# A minibinder on the strand edge of a TPM domain

The binder covers an exposed strand edge on a TPM domain-containing protein from Actinomycetes. On one side of that strand lies a helix rich in charged residues. On the other, a second helix and the loop after it form a largely hydrophobic patch.

Target sequence: MPTTALSAAERAALDVTIRTAEQRCRAEISVFVGAASGDPRDFATSLHNTLVLPARSILIMVDPDRRVVEIVTGGHTRQLLTDDESAQAVAAMTERFAAGDLSGGLTRGIELLGDLAKD

Starting binder, 65 residues: NNVDVIEIEDKDGIKWELIFSNYEPHTKEERKKSFKKMLEYFKKNIDPKTIKPKGRFAEFLKELQ

The binder's second strand pairs with the target backbone at Val31 and Val33, and its first helix lies across target Phe43, Leu47 and Thr50. Structures and outcomes alike come from computational prediction, and none is measured. Each trial is compared with the parent sequence, the best design up to that point.

## The polar rim and the paired strand

In trial 1, Asn2→Asp is predicted to leave the binder about as potent as the parent sequence. Asn2, in the binder's N-terminal loop, hydrogen-bonds to target Asp15 and Arg19. Aspartate holds no lasting contact, and binder Val5 also comes off target Arg11, so these peripheral interactions appear dispensable. Asn2 stays.

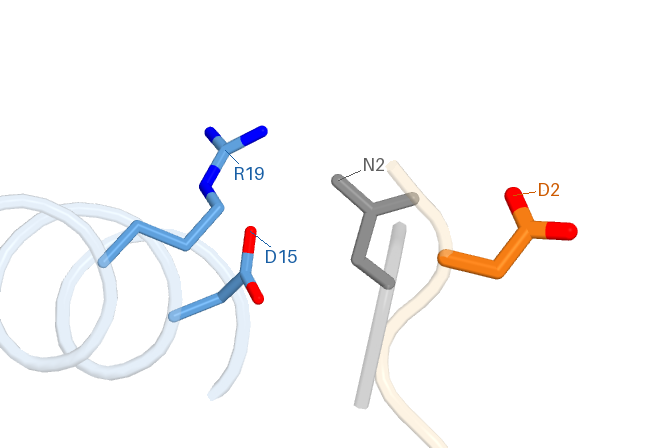
Asn2→Asp beside target Asp15 and Arg19, with the old side chain gray, the new one orange and target residues blue. Each close-up shows one of several predicted models, with close polar atoms joined by dashes; only those that persist from model to model count as bonds in the text.

Think of Asn22→Ser, trial 2, as neutral for predicted binding. Either small polar side chain only grazes target Glu22 from this binder loop, leaving little to gain or lose. The replacement is not kept.

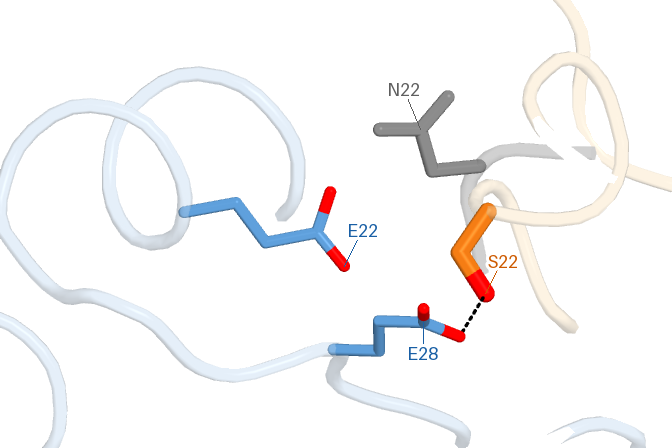
Asn22→Ser near target Glu22 and Glu28.

If the binder is given Lys15→Asn and Leu18→Phe, as in trial 3, it will likely bind much as before. On the second strand, Asn15 hydrogen-bonds to the backbone of target Thr3, which lysine only brushes. Phe18 keeps leucine's contacts with target Phe32 and Leu47 and adds Val31. A larger hydrophobe seems to fit, but neither replacement is carried forward.

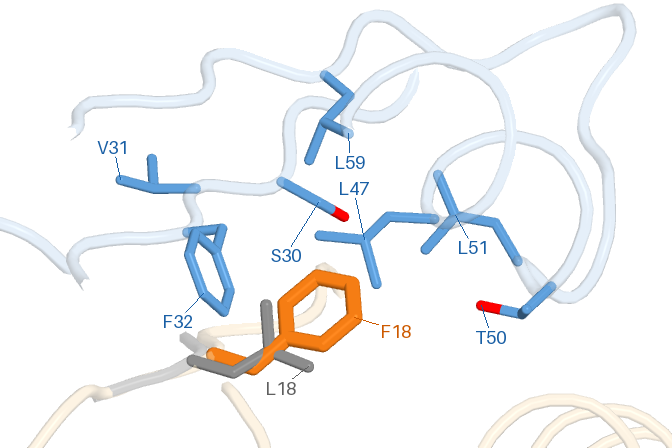
Leu18→Phe among target Val31, Phe32 and Leu47.

In trial 4, Glu24→Ser with His26→Val is expected to leave binding about as it is. Val26 still rests on target Val52 and Leu53 but loses histidine's hydrogen bond to Glu28. Binder Ser24 now bonds to that glutamate, whereas Glu24 has no stable partner. One loop position may compensate for the other, and the parent sequence stands.

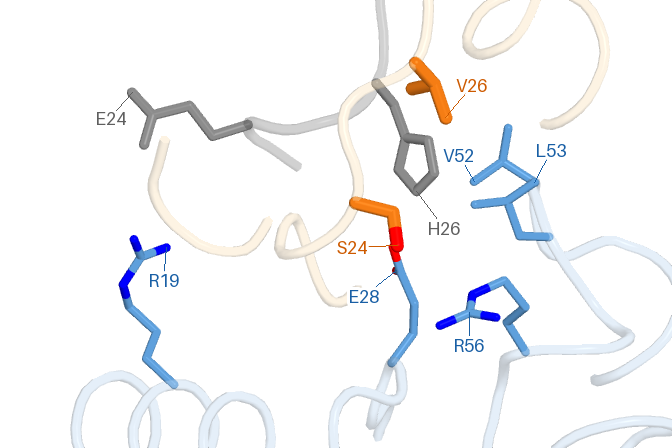
Glu24→Ser and His26→Val around target Glu28, Val52 and Leu53.

With Glu17→Gln and Ile19→Ala in trial 5, predicted affinity falls. In the parent sequence these positions pair with the target strand, while Glu17 forms a salt bridge to target Arg11 and Ile19 lies against target Val31. The variant cannot be placed reliably, so its contacts are unknown. Loss of charge, loss of a branched residue that favors strands, or both could be responsible. The pair is dropped.

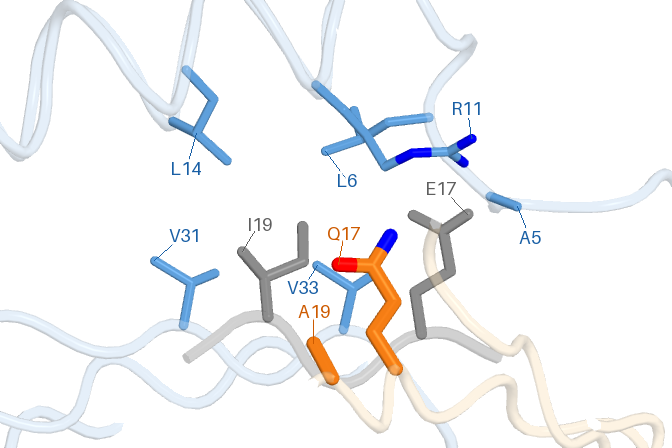
Glu17→Gln and Ile19→Ala, laid onto the parent sequence's pose, near target Arg11, Val31 and Val33.

Consider Trp16→His, trial 6, which tends to leave modelled binding alone. Tryptophan spreads from the binder's second strand over target Val33 to Ala35, Pro64 and Asp65. The smaller histidine sits against target Phe32, Gly34 and Ala35 and hydrogen-bonds to the Ala35 backbone. Losses elsewhere, including binder Glu17's bond to target Leu6, may offset that gain. The parent sequence is unchanged.

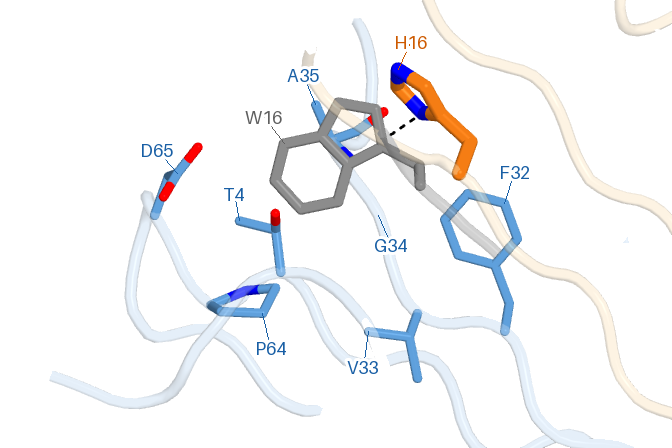
Trp16→His beside target Phe32, Gly34, Ala35 and Asp65.

## The helix and the hydrophobic patch

In trial 7, Ile14→Lys and Tyr41→Phe render the binder more potent in the prediction. Ile14 has no lasting target contact, whereas Lys14 reaches from the second strand to form a salt bridge with target Asp65. On the helix, Phe41 keeps tyrosine's contacts with target Phe43 and Ser46 and adds Leu47 and Thr50, plausibly because a ring without a hydroxyl suits this greasy surface. The credit cannot be divided, and both replacements enter the parent sequence.

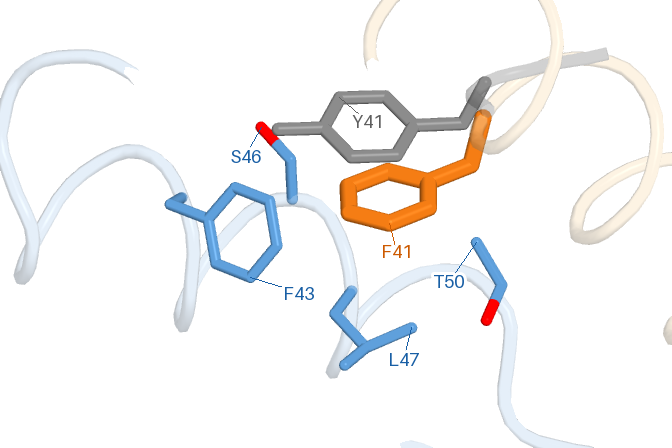
Tyr41→Phe against target Phe43, Ser46, Leu47 and Thr50.

Think of Asn2→His with Met38→Gly, trial 8, as a downgrade to computed binding. Binder position 2 now only skims the target with either residue. Met38 covers target Thr50 and Leu51, while glycine scarcely reaches Thr50. Lost packing and a more flexible helix are plausible causes, though neither replacement is tested alone. Both are discarded.

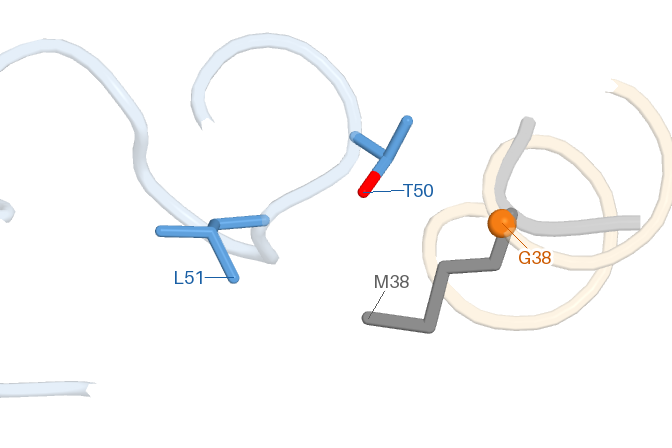
Met38→Gly beside target Thr50 and Leu51.

If the binder is given Tyr23→Phe and Phe41→Gly, as in trial 9, it is predicted to bind far worse. Loop residue Tyr23, which leans on target Glu22, loses its hydroxyl, and position 41 loses the entire ring that covers the hydrophobic patch. The latter is the more drastic chemical change, but no dependable bound structure emerges to help assign blame. Neither is kept.

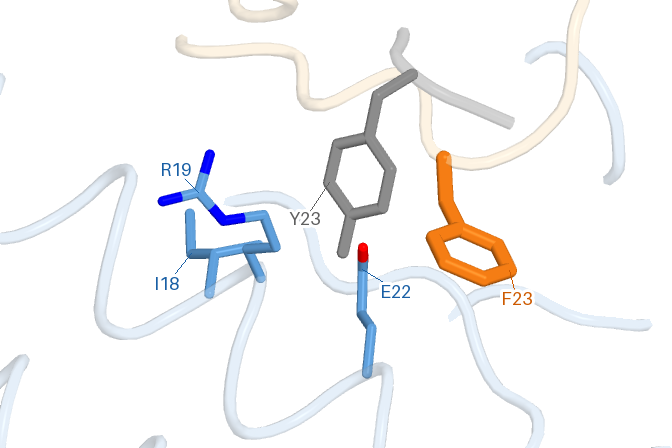
Tyr23→Phe, laid onto the parent sequence's pose, near target Ile18, Arg19 and Glu22.

In trial 10, Ser34→Tyr is expected to weaken binding. This helix serine hydrogen-bonds to the backbone of target Thr50. Tyrosine gains contact with target Leu51 but gives up that bond, and binder His26 and Lys37 lose hydrogen bonds too. The ring may be too bulky for such a close approach, and Ser34 stays.

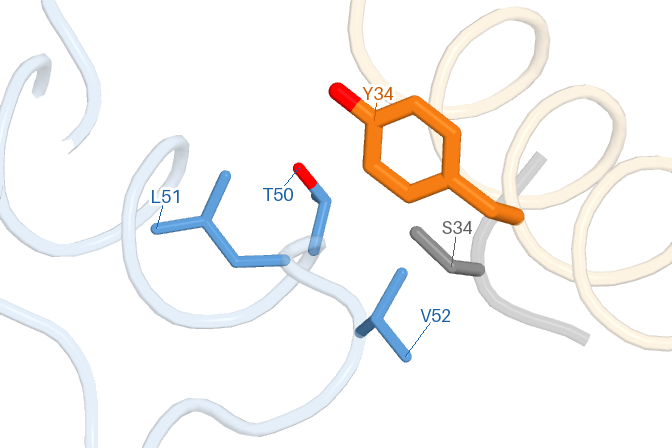
Ser34→Tyr against target Thr50, Leu51 and Val52.

## The second strand and the helix beside it

With Glu17→Asp and Lys37→Met in trial 11, predicted affinity stays about where it was. The shorter Asp17 loses target Ala5 and Leu6 but preserves the Arg11 salt bridge and backbone pairing with Val33, which may be what matters most here. Met37 remains on target Thr50 without lysine's hydrogen bond to Asn49. The parent sequence stands.

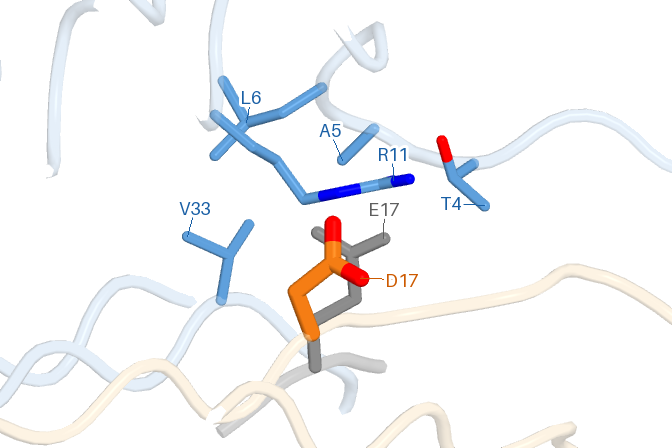
Glu17→Asp near target Ala5, Leu6, Arg11 and Val33.

Consider Trp16→His on the current parent sequence, trial 12, which greatly improves modelled binding. Tryptophan here lies on target Phe32 and Gly34. Histidine keeps both and adds Ala35, with a hydrogen bond to its backbone, while binder Ser34 gains a bond to the backbone of target Val52. Histidine makes the same contacts in trial 6 to no benefit, so they alone do not explain the gain. Its value appears to depend on Lys14, Phe41 or both being present. His16 is carried forward.

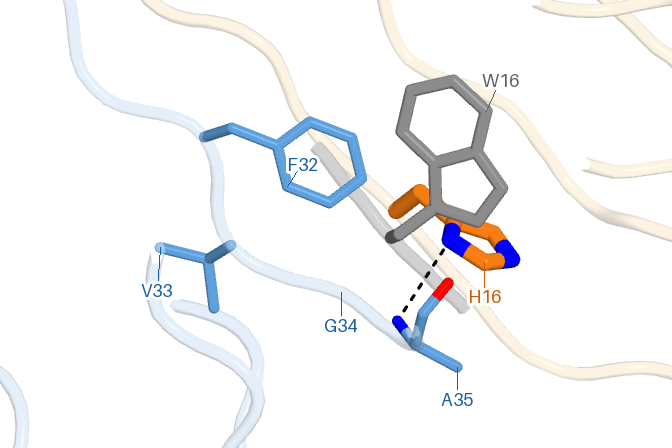
Trp16→His beside target Phe32, Val33, Gly34 and Ala35.

In trial 13, His16→Trp with Met38→Ile is predicted to render the binder far less potent. Tryptophan loses the hydrogen bond to target Ala35 and the contact with Phe32. Branched Ile38 only grazes target Thr50, where methionine reaches both Thr50 and Leu51. Undoing trial 12 could account for the drop by itself, so isoleucine's share is uncertain. Both are rejected.

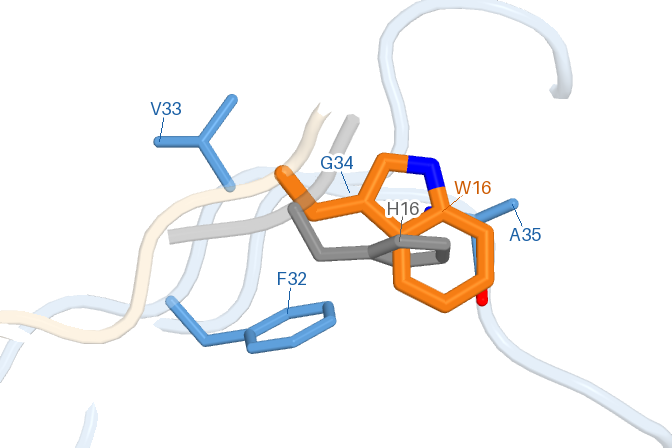
His16→Trp beside target Phe32, Val33, Gly34 and Ala35.

Think of Ser34→Trp, trial 14, as a downgrade to predicted binding. Serine now bonds to the backbone at both target Thr50 and Val52, and tryptophan keeps only the Thr50 bond. Its ring meets target Leu51, which binder Met38 no longer covers. As with tyrosine, bulk seems a poor trade for a close polar fit, and serine is retained.

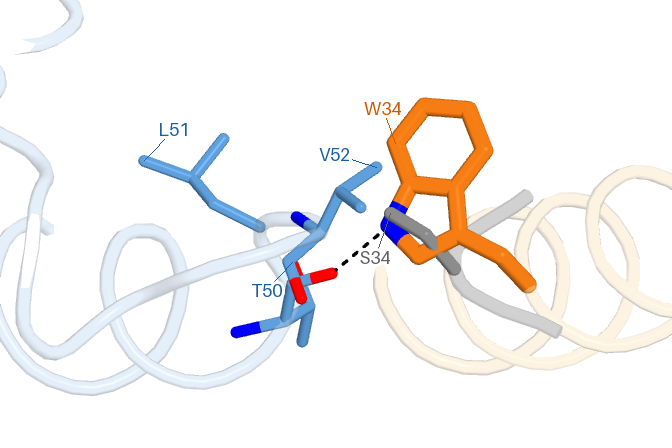
Ser34→Trp against target Thr50, Leu51 and Val52.

If the binder is given Asn45→Ser and Lys54→Ile, as in trial 15, it is expected to bind far worse. Helix residue Asn45 touches target Phe43 and bonds through its backbone to target Ser37. Serine holds neither contact, and neighboring binder Ile46 leaves target Phe32. Position 54, on the third strand, has no stable target contact either way, though it could affect the binder's fold. The pair is dropped.

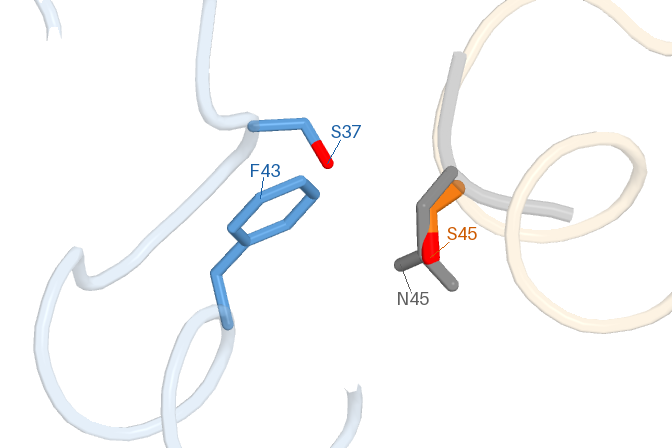
Asn45→Ser near target Ser37 and Phe43.

## The strand edge and adjoining loops

In trial 16, Lys15→Leu with Leu18→Arg is expected to weaken binding sharply. Position 15 makes only glancing contact before and after. Leu18 nestles against target Phe32 and Leu47, whereas arginine merely brushes the target strand. A charge is probably unwelcome in a nonpolar site that accepts leucine or phenylalanine, although this trial does not isolate it. Neither replacement is kept.

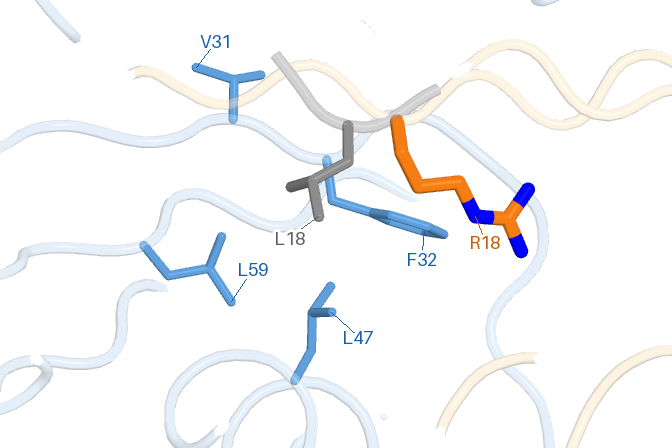
Leu18→Arg among target Val31, Phe32, Leu47 and Leu59.

With Lys15→Val and Phe20→Val in trial 17, predicted affinity rises. Valine, which favors strands, settles at position 15 against target Thr3 and Thr4, where lysine hardly engages. Loop position 20 touches the target only lightly with either residue. Elsewhere, binder Ile19 gains target Leu14 and binder Tyr23 gains target Gln23. Either replacement may help seat the strand, and both join the parent sequence.

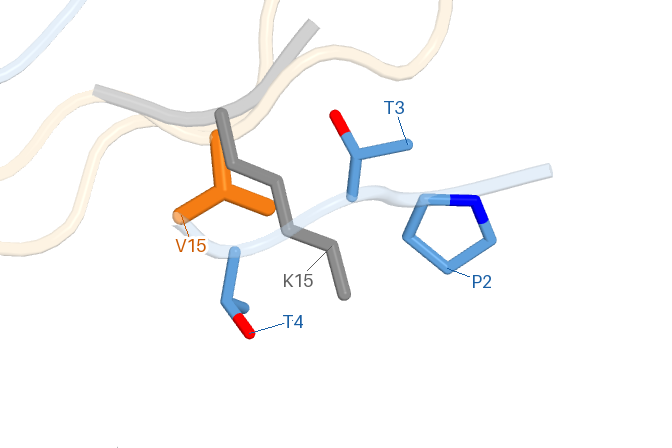
Lys15→Val beside target Pro2, Thr3 and Thr4.

Consider His26→Glu, trial 18, which tends to leave computed binding alone. Glutamate keeps the contact with target Val52 but replaces a hydrogen bond to target Glu28 with a close approach of like charges. New bonds from binder Glu17 to the backbone of target Ala5 and Leu6 may compensate, or this loop may simply be tolerant, as trial 4 also allows. His26 stays.

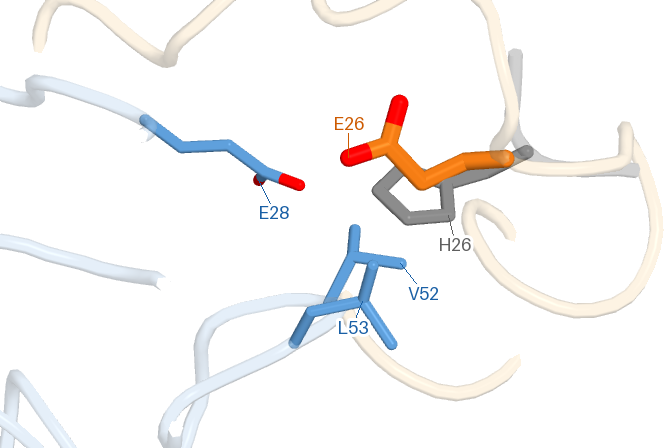
His26→Glu near target Glu28, Val52 and Leu53.

## The whole interface

The best design is that of trial 17, predicted to bind far better than the start and with a confidently modelled interface. It carries Ile14→Lys, Lys15→Val, Trp16→His, Phe20→Val and Tyr41→Phe.

Final binder: NNVDVIEIEDKDGKVHELIVSNYEPHTKEERKKSFKKMLEFFKKNIDPKTIKPKGRFAEFLKELQ

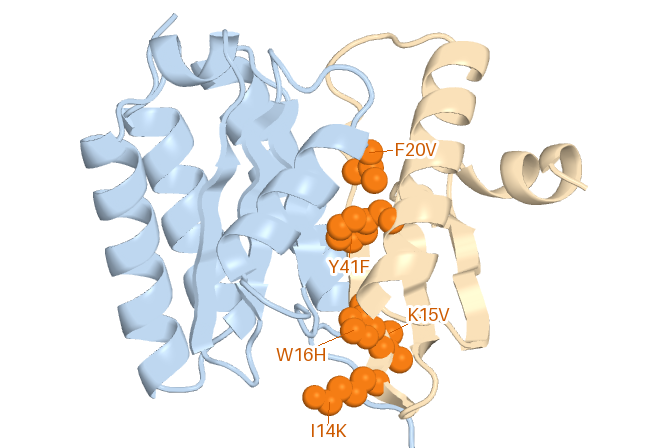
The final complex, with the target pale blue, the binder pale orange and side chains that differ from the start as orange spheres.

The predictions favor a binder strand that pairs with target Val31 and Val33. Along it, they favor histidine at 16 to bond with target Ala35, an acid at 17 facing target Arg11, and hydrophobes at 18 and 19. Histidine's benefit appears only once Lys14, facing target Asp65, and Phe41 are present, and the valines at 15 and 20 are supported only as a pair.

On the binder helix, the favored set is a small hydrogen-bonding serine at 34, methionine at 38, phenylalanine at 41 over the hydrophobic patch, and asparagine at 45. Binder loop positions 2, 22 and 26 look more forgiving. The predictions argue directly against large aromatics at 34. On the less certain evidence of paired replacements, they also disfavor arginine at 18, glycine at 38 or 41, serine at 45, and removing the charge at 17 while shrinking 19.